# Fitting a nanobody to an alanine-rich helix

How does a binder grip a surface that offers so little to hold? The target, a bacterial PaaI family thioesterase, presented a helix rich in alanines, whose methyl groups provide only shallow relief, with polar side chains and a strand nearby.

Target sequence: MCTVGGALHGGALMSLADAAGAACAYLNLPPGGSTSTIESKTNFFRAVRGGTVHATSRPLHVGRTLVVVQTDLHDDEHRLVAQTTQTQAVRPPS

Starting nanobody: QVQLQESGGGLVQAGGSLRLSCAASGNTSRLKYVGWYRQAPGKEREFVAAIGRDGNTLYADSVKGRFTISRDNAKNTVYLQMNSLKPEDTAVYYCASITGEYWGQGTQVTVSS

In silico complex, binder last:
């Protein structure tokens, strides 16, 4: 996704980070569980002018009711463009 | 209520290509990101790729450059084009909402050496 002038909006980066963090949180749950985002904070370091943003997520904390994940976002030249920390609520299997 | 149905899996030789499809039906407006997870026998399920309603895409590092996710909004269908397949890509591929709330049945992809 690209804006006029080739930059991604900050909201688009947050949406990607939200998705990556959610996937990471899900992968750390017992089978059948799911997650929803309680809180998300993103630090923006560099403008992105087209191309693809690559997310790497890892858990910082995995508890019974909460998972905290960090997502680093890099551009195609492997430069860190943003970082997001999320708290995800754990929903047990219904 | 959302239903997800995968298709397109099969057997392919290393270096080959496959295209997976995921048809979504029901209350699809609730799906922000839909994508693919995969699970090989004896291994943990892993993220593969996802695409948002806005067209933004997300890829696992292990498939970046080889797999392409896309969507056809008119058909409520998400596609995963898998190129340069390796035996390590052998797995059941699941279409899913990225948060784990909705899942397809899974489709087997087997890559022979």
């Amino acid at each position: 996704m690209c804006t006029v002038g080739g930059a991604l909006h900050g909201g688009a980066l947050m949406s990607l980070a939200d998705a990556a963090g959610a996937a990471c949180a899900y992968l750390n749950l017992p089978p059948g569980g799911s997650t929803s985002t309680i809180e998300s904070k993103t630090n923006f370091f560099r403008a992105v002018r087209g191309g693809t943003v690559h997310a790497t997520s890892r858990p910082l904390h995995v508890g019974r009711t909460l998972v905290v994940v960090q997502t680093d976002l890099h551009d195609d030249e492997h430069r860190l463009v943003a970082q997001t920390t999320q708290t995800q609520a754990v929903r047990p299997p219904s | 209520q959302v239903q997800l149905q995968e298709s397109g899996g099969g057997l392919v030789q290393a270096g080959g290509s496959l295209r997976l499809s995921c048809a979504a039906s029901g209350n699809t407006s609730r799906l922000k990101y839909v994508g693919w997870y995969r699970q090989a026998p004896g291994k943990e399920r892993e993220f593969v790729a996802a695409i948002g309603r806005d067209g933004n895409t997300l890829y696992a590092d292990s498939v970046k450059g080889r797999f392409t996710i896309s969507r056809d909004n008119a058909k409520n269908t998400v596609y995963l084009q898998m190129n340069s397949l390796k035996p390590e890509d052998t797995a059941v591929y699941y279409c899913a909402s990225i948060t784990g709330e909705y899942w397809g049945q899974g489709t087997q992809v087997t890559v022979s050496s």

Every structure and outcome here was computed, and nothing was measured at the bench. Residues are numbered sequentially along each chain, not by an antibody scheme. Each round was built on, and compared with, the best design so far, called the template.

## Round 1: Gly52Leu

Gly52, in the binder's CDR2, had no lasting contact with the target. With leucine there, the design ranked higher and became the template. Leu52 lay against the target's Ser15, Leu16 and Ala19, probably filling space that glycine had left empty. Nearby, the binder's Tyr33 switched its hydrogen bond from target Ser15 to Asp18, and binder Ile98 lost touch with Ala19.

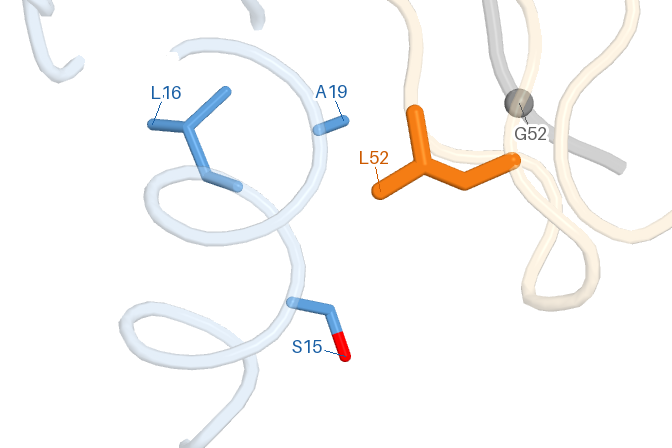
Gly52Leu beside target Ser15, Leu16 and Ala19, with the old residue gray, the new one orange and the target's residues blue. Here and below, any dashes link polar atoms that lie close in one sampled model; the text counts only contacts that most of the models share.

## Round 2: Thr99Asn

In CDR3, Thr99 rested on the target's Thr35 and shared a backbone-to-backbone hydrogen bond with it. Asparagine was predicted to improve binding and was carried forward. It kept that bond and added another to the Thr35 backbone, which plausibly tied the loop more firmly to the strand.

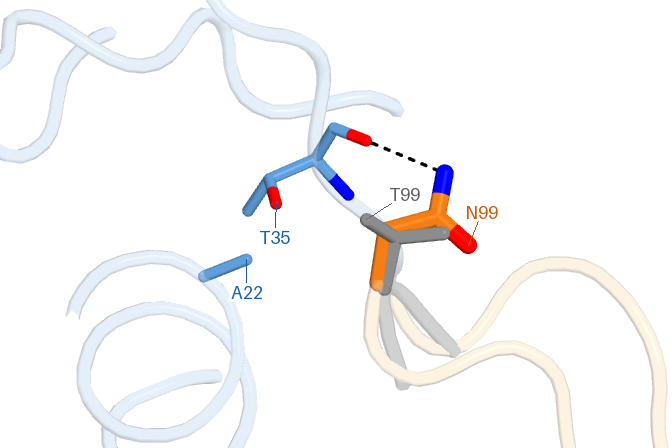
Thr99Asn with target Ala22 and Thr35.

## Round 3: Ile98Val

The neighboring CDR3 residue, Ile98, covered the target's Ala22 and Ala23. Shortening it to valine left the ranking about level, and the template stood. Valine reached both alanines, so the extra carbon seemed dispensable.

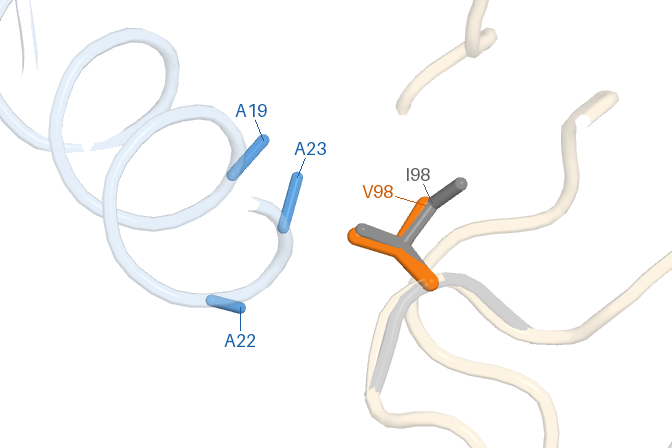
Ile98Val with target Ala19, Ala22 and Ala23.

## Round 4: Glu101Pro

Glu101, also in CDR3, formed a salt bridge with the target's Arg91. The proline variant was a far poorer predicted binder. Pro101 leaned on target Ser34, but the bridge was gone, as was the hydrogen bond from binder Arg45 to target Tyr26. Both the lost charge and proline's rigid backbone may have contributed.

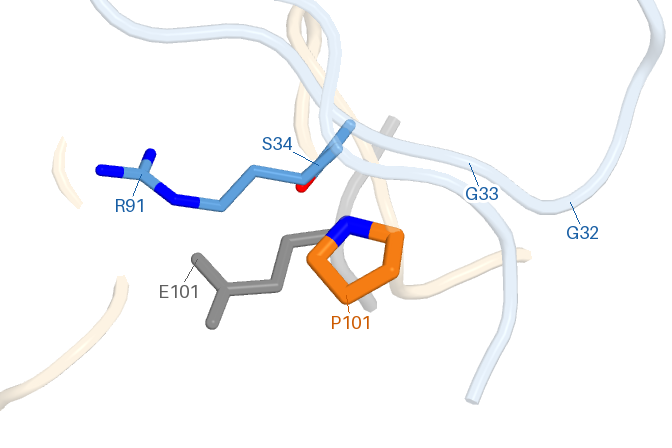
Glu101Pro with target Gly32, Gly33, Ser34 and Arg91.

## Round 5: Thr57Ala

Thr57, in CDR2, only grazed the target's Leu16. Alanine made no appreciable difference and was not kept. Its contact was equally faint, although binder Arg45 now settled against target Tyr26.

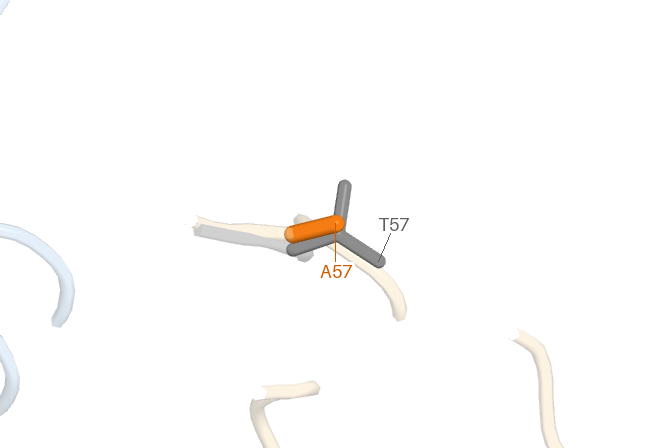
Thr57Ala, with no target residue near enough to draw.

## Round 6: Thr57Phe

The same threonine, at the fringe of target Leu16, next became phenylalanine. This design also ranked alongside the template, which was retained. Even the ring merely brushed Leu16, suggesting that position 57 contributed little at any size tried.

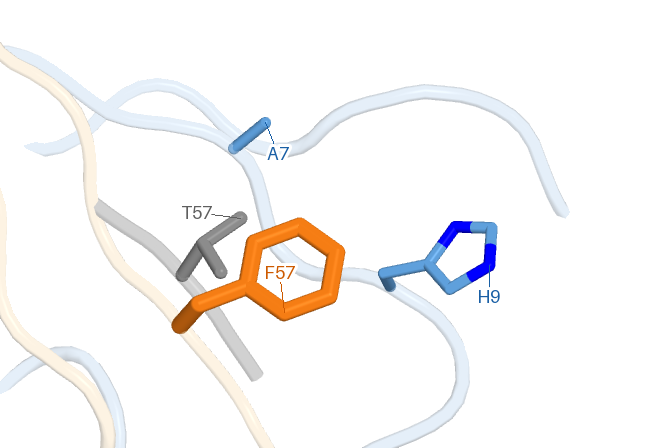
Thr57Phe with target Ala7 and His9.

## Round 7: Ile98Gly

This replacement removed the CDR3 side chain that lay over target Ala22 and Ala23. By the model, the variant was far less likely to bind. It could not be placed reliably on the target, so its contacts were unknown. Since valine had sufficed, lost nonpolar cover or a looser loop was a reasonable explanation.

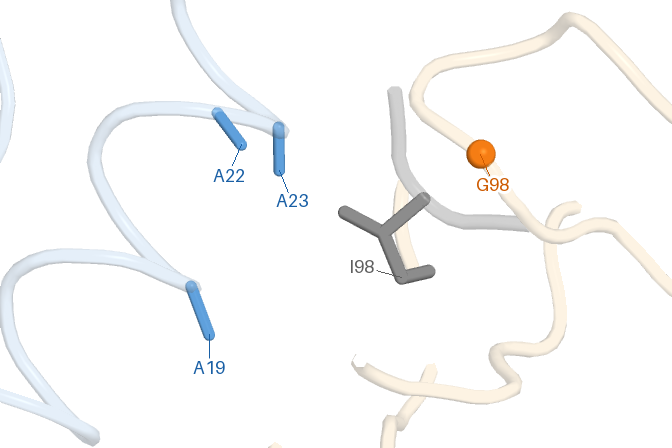
Ile98Gly laid onto the earlier design's pose, with target Ala19, Ala22 and Ala23.

## Round 8: Leu58Tyr and Ile98Tyr

Tyrosines replaced both Leu58, which sat in CDR2 against target Ala19 and Ala20, and Ile98, over Ala22 and Ala23. The design ranked far lower. Again, no trustworthy binding arrangement emerged. The rings may have been too bulky for such close approaches, but neither could be blamed individually.

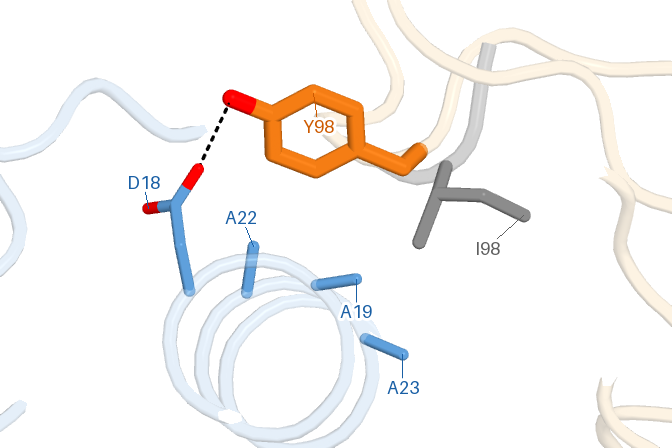
Ile98Tyr with target Asp18, Ala19, Ala22 and Ala23.

## Round 9: Tyr33His and Asn99Thr

Tyr33, in CDR1, hydrogen-bonded to target Asp18 and lay against Asp18 and Ala19, while binder Asn99 held the Thr35 backbone. With histidine and threonine in their places, predicted binding was essentially unchanged, and the template stayed.

His33 reproduced the tyrosine's contacts. Thr99 traded the extra hydrogen bond for packing, and binder Glu101 lost its bridge to target Arg91. The contacts did not explain why these losses went unpenalized, but the bridge was apparently not indispensable.

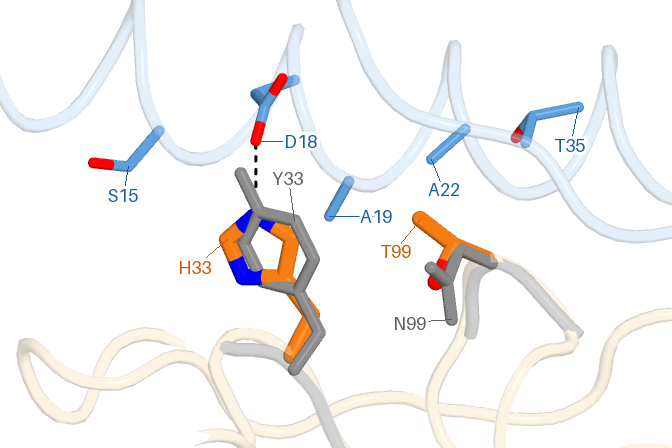
Tyr33His and Asn99Thr with target Ser15, Asp18, Ala19, Ala22 and Thr35.

## Round 10: Leu58Phe

Here the binder's Leu58, on target Ala19 and Ala20, was changed alone. Phenylalanine was predicted to impair binding. The ring touched target Gly6, Leu16 and Ala19 but left Ala20, and binder Asp54 gained a hydrogen bond to target Ser15. Leucine's fit over the alanine pair was probably worth more than this wider reach.

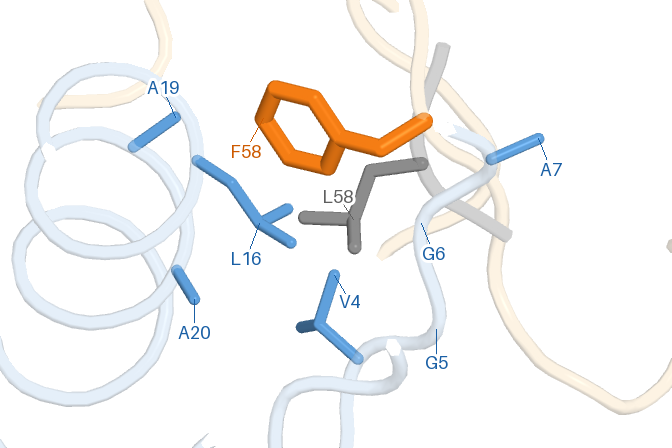
Leu58Phe with target residues including Gly6, Leu16, Ala19 and Ala20.

## Round 11: Tyr33Asp

Aspartate replaced the binder's Tyr33, the hydrogen-bond partner of target Asp18. The ranking hardly moved, and tyrosine was retained. Asp33 put a negative charge beside Asp18, and binder Lys32 lost its salt bridge to that residue. A new hydrogen bond from binder Asp54 to target Ser15 may have compensated, though the contacts did not clearly account for such tolerance.

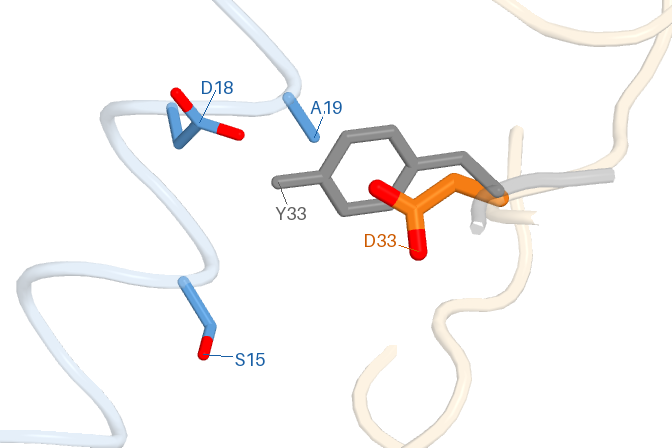
Tyr33Asp with target Ser15, Asp18 and Ala19.

## Round 12: Val34Ile and Arg53Leu

Neither Val34 in CDR1 nor Arg53 in CDR2 touched the target consistently. Replacing them with isoleucine and leucine gave a comparable predicted binder, which was not adopted. The new side chains also stayed off the target, the likely reason that little changed.

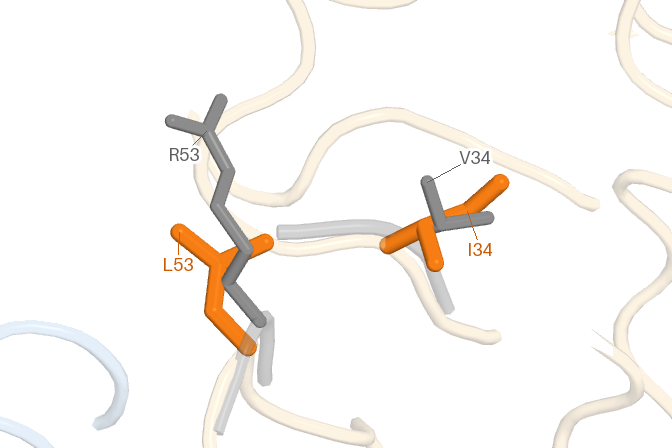
Val34Ile and Arg53Leu, with no target residue close enough to show.

## Round 13: Asn99Thr and Glu101Asp

Two CDR3 residues changed together: Asn99, bonded to the target's Thr35 backbone, and Glu101, paired with its Arg91. The variant was predicted to bind worse. Asp101 kept the salt bridge and added a hydrogen bond to target Ser34, while Thr99 retained only the backbone-to-backbone bond. Undoing round 2 could have accounted for the drop, leaving the shorter acid's own effect uncertain.

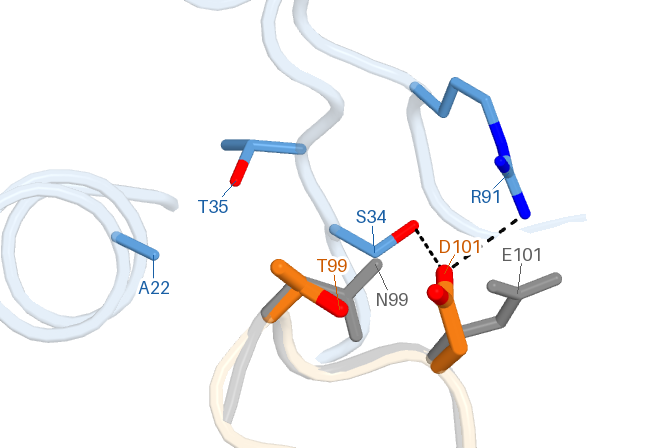
Asn99Thr and Glu101Asp with target Ala22, Ser34, Thr35 and Arg91.

## Round 14: Tyr59Thr and Ile98Val

Tyr59, in CDR2, had no persistent target contact, whereas Ile98 covered target Ala22 and Ala23. The double replacement ranked higher and became the template. Val98 covered the same alanines, and Thr59 remained out of contact. Because valine alone had been neutral, the gain seemed to require Thr59, by itself or with Val98, for reasons the contacts did not reveal.

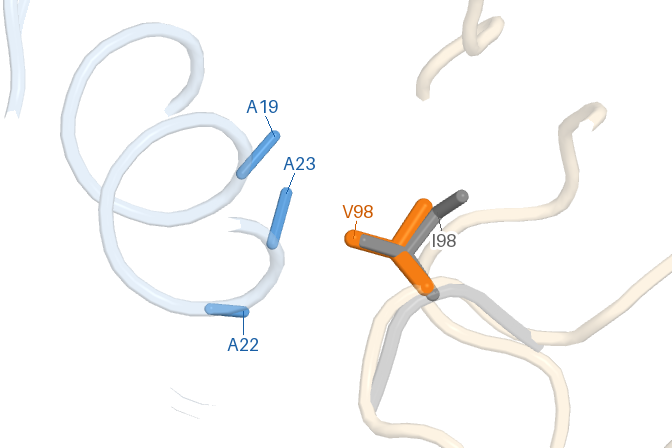
Ile98Val beside target Ala19, Ala22 and Ala23.

## Round 15: Tyr33Phe and Asn56Trp

The binder's Tyr33, bonded to target Asp18, became phenylalanine, and Asn56 in CDR2, which skimmed target Ala12 and Leu16, became tryptophan. The result was a poorer predicted binder. Phe33 kept the packing without the hydrogen bond, and Trp56 spread over target Leu8, Ala12 and Leu16. Round 11 had lost that bond without penalty, casting some suspicion on tryptophan, but neither replacement was tested alone.

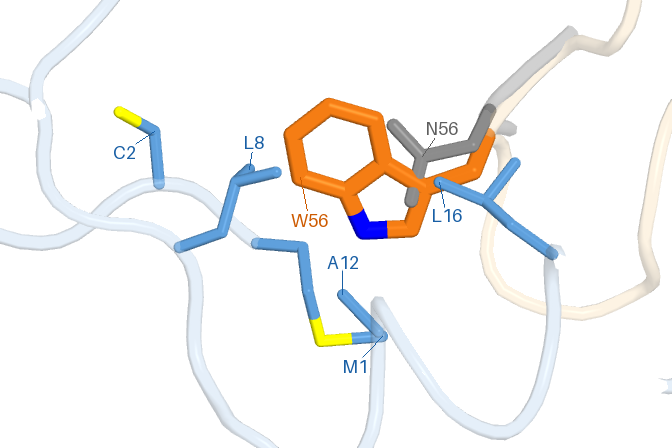
Asn56Trp with target Met1, Cys2, Leu8, Ala12 and Leu16.

## Round 16: Leu52Phe and Asn56Trp

Tryptophan again replaced the lightly engaged Asn56, now with phenylalanine for binder Leu52, which lay on target Ser15, Leu16 and Ala19. This pair was predicted to bind far worse. Phe52 met the same residues as leucine, while Trp56 touched target Leu8 and Ala12 but not Leu16. Two large rings may have crowded one another, though their separate effects were unresolved.

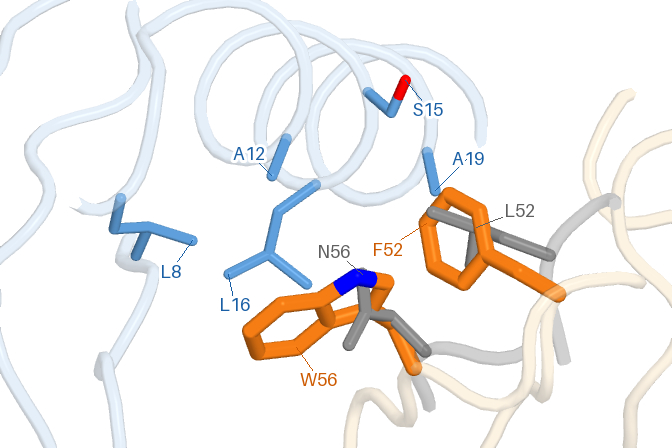
Leu52Phe and Asn56Trp with target Leu8, Ala12, Ser15, Leu16 and Ala19.

## Gly52Leu, Tyr59Thr, Ile98Val and Thr99Asn together

The best design overall was the template from round 14. It ranked far higher than the starting nanobody, and its interface was predicted with confidence.

Final sequence: QVQLQESGGGLVQAGGSLRLSCAASGNTSRLKYVGWYRQAPGKEREFVAAILRDGNTLTADSVKGRFTISRDNAKNTVYLQMNSLKPEDTAVYYCASVNGEYWGQGTQVTVSS

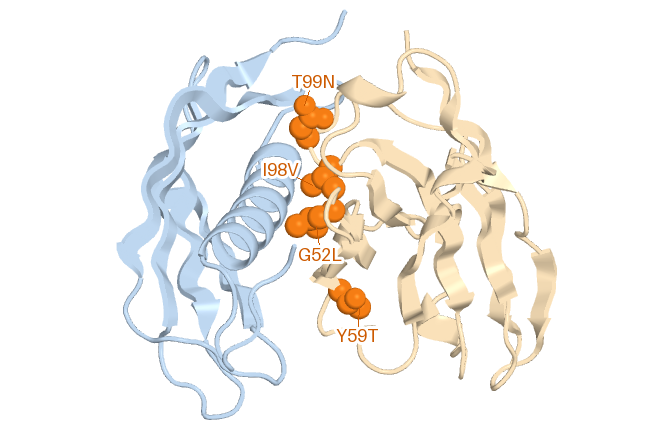
The whole final complex, with the target pale blue, the binder pale orange and the side chains that differ from the start as orange spheres.

For this target, the predictions favored medium-sized aliphatic side chains along the helix: the binder's Leu52 over Ser15, Leu16 and Ala19, Leu58 over Ala19 and Ala20, and valine or isoleucine at 98 over Ala22 and Ala23. The framework's Tyr37, Arg45, Phe47 and Trp103, never varied, between them covered target Ala23, Tyr26 and Leu27.

Around that core, they favored asparagine at binder position 99 for the target's Thr35 backbone and glutamate at 101 opposite its Arg91. The binder's Lys32 and Tyr33 engaged target Asp18, although position 33 tolerated change, as did 57. Thr59 accompanied a gain without contacting the target.

The predictions argued against glycine at 98, proline at 101 and phenylalanine at 58, and against every tested pair that put an aromatic ring at 52, 56 or 98. On this shallow helix, a close fit appeared to matter more than added bulk.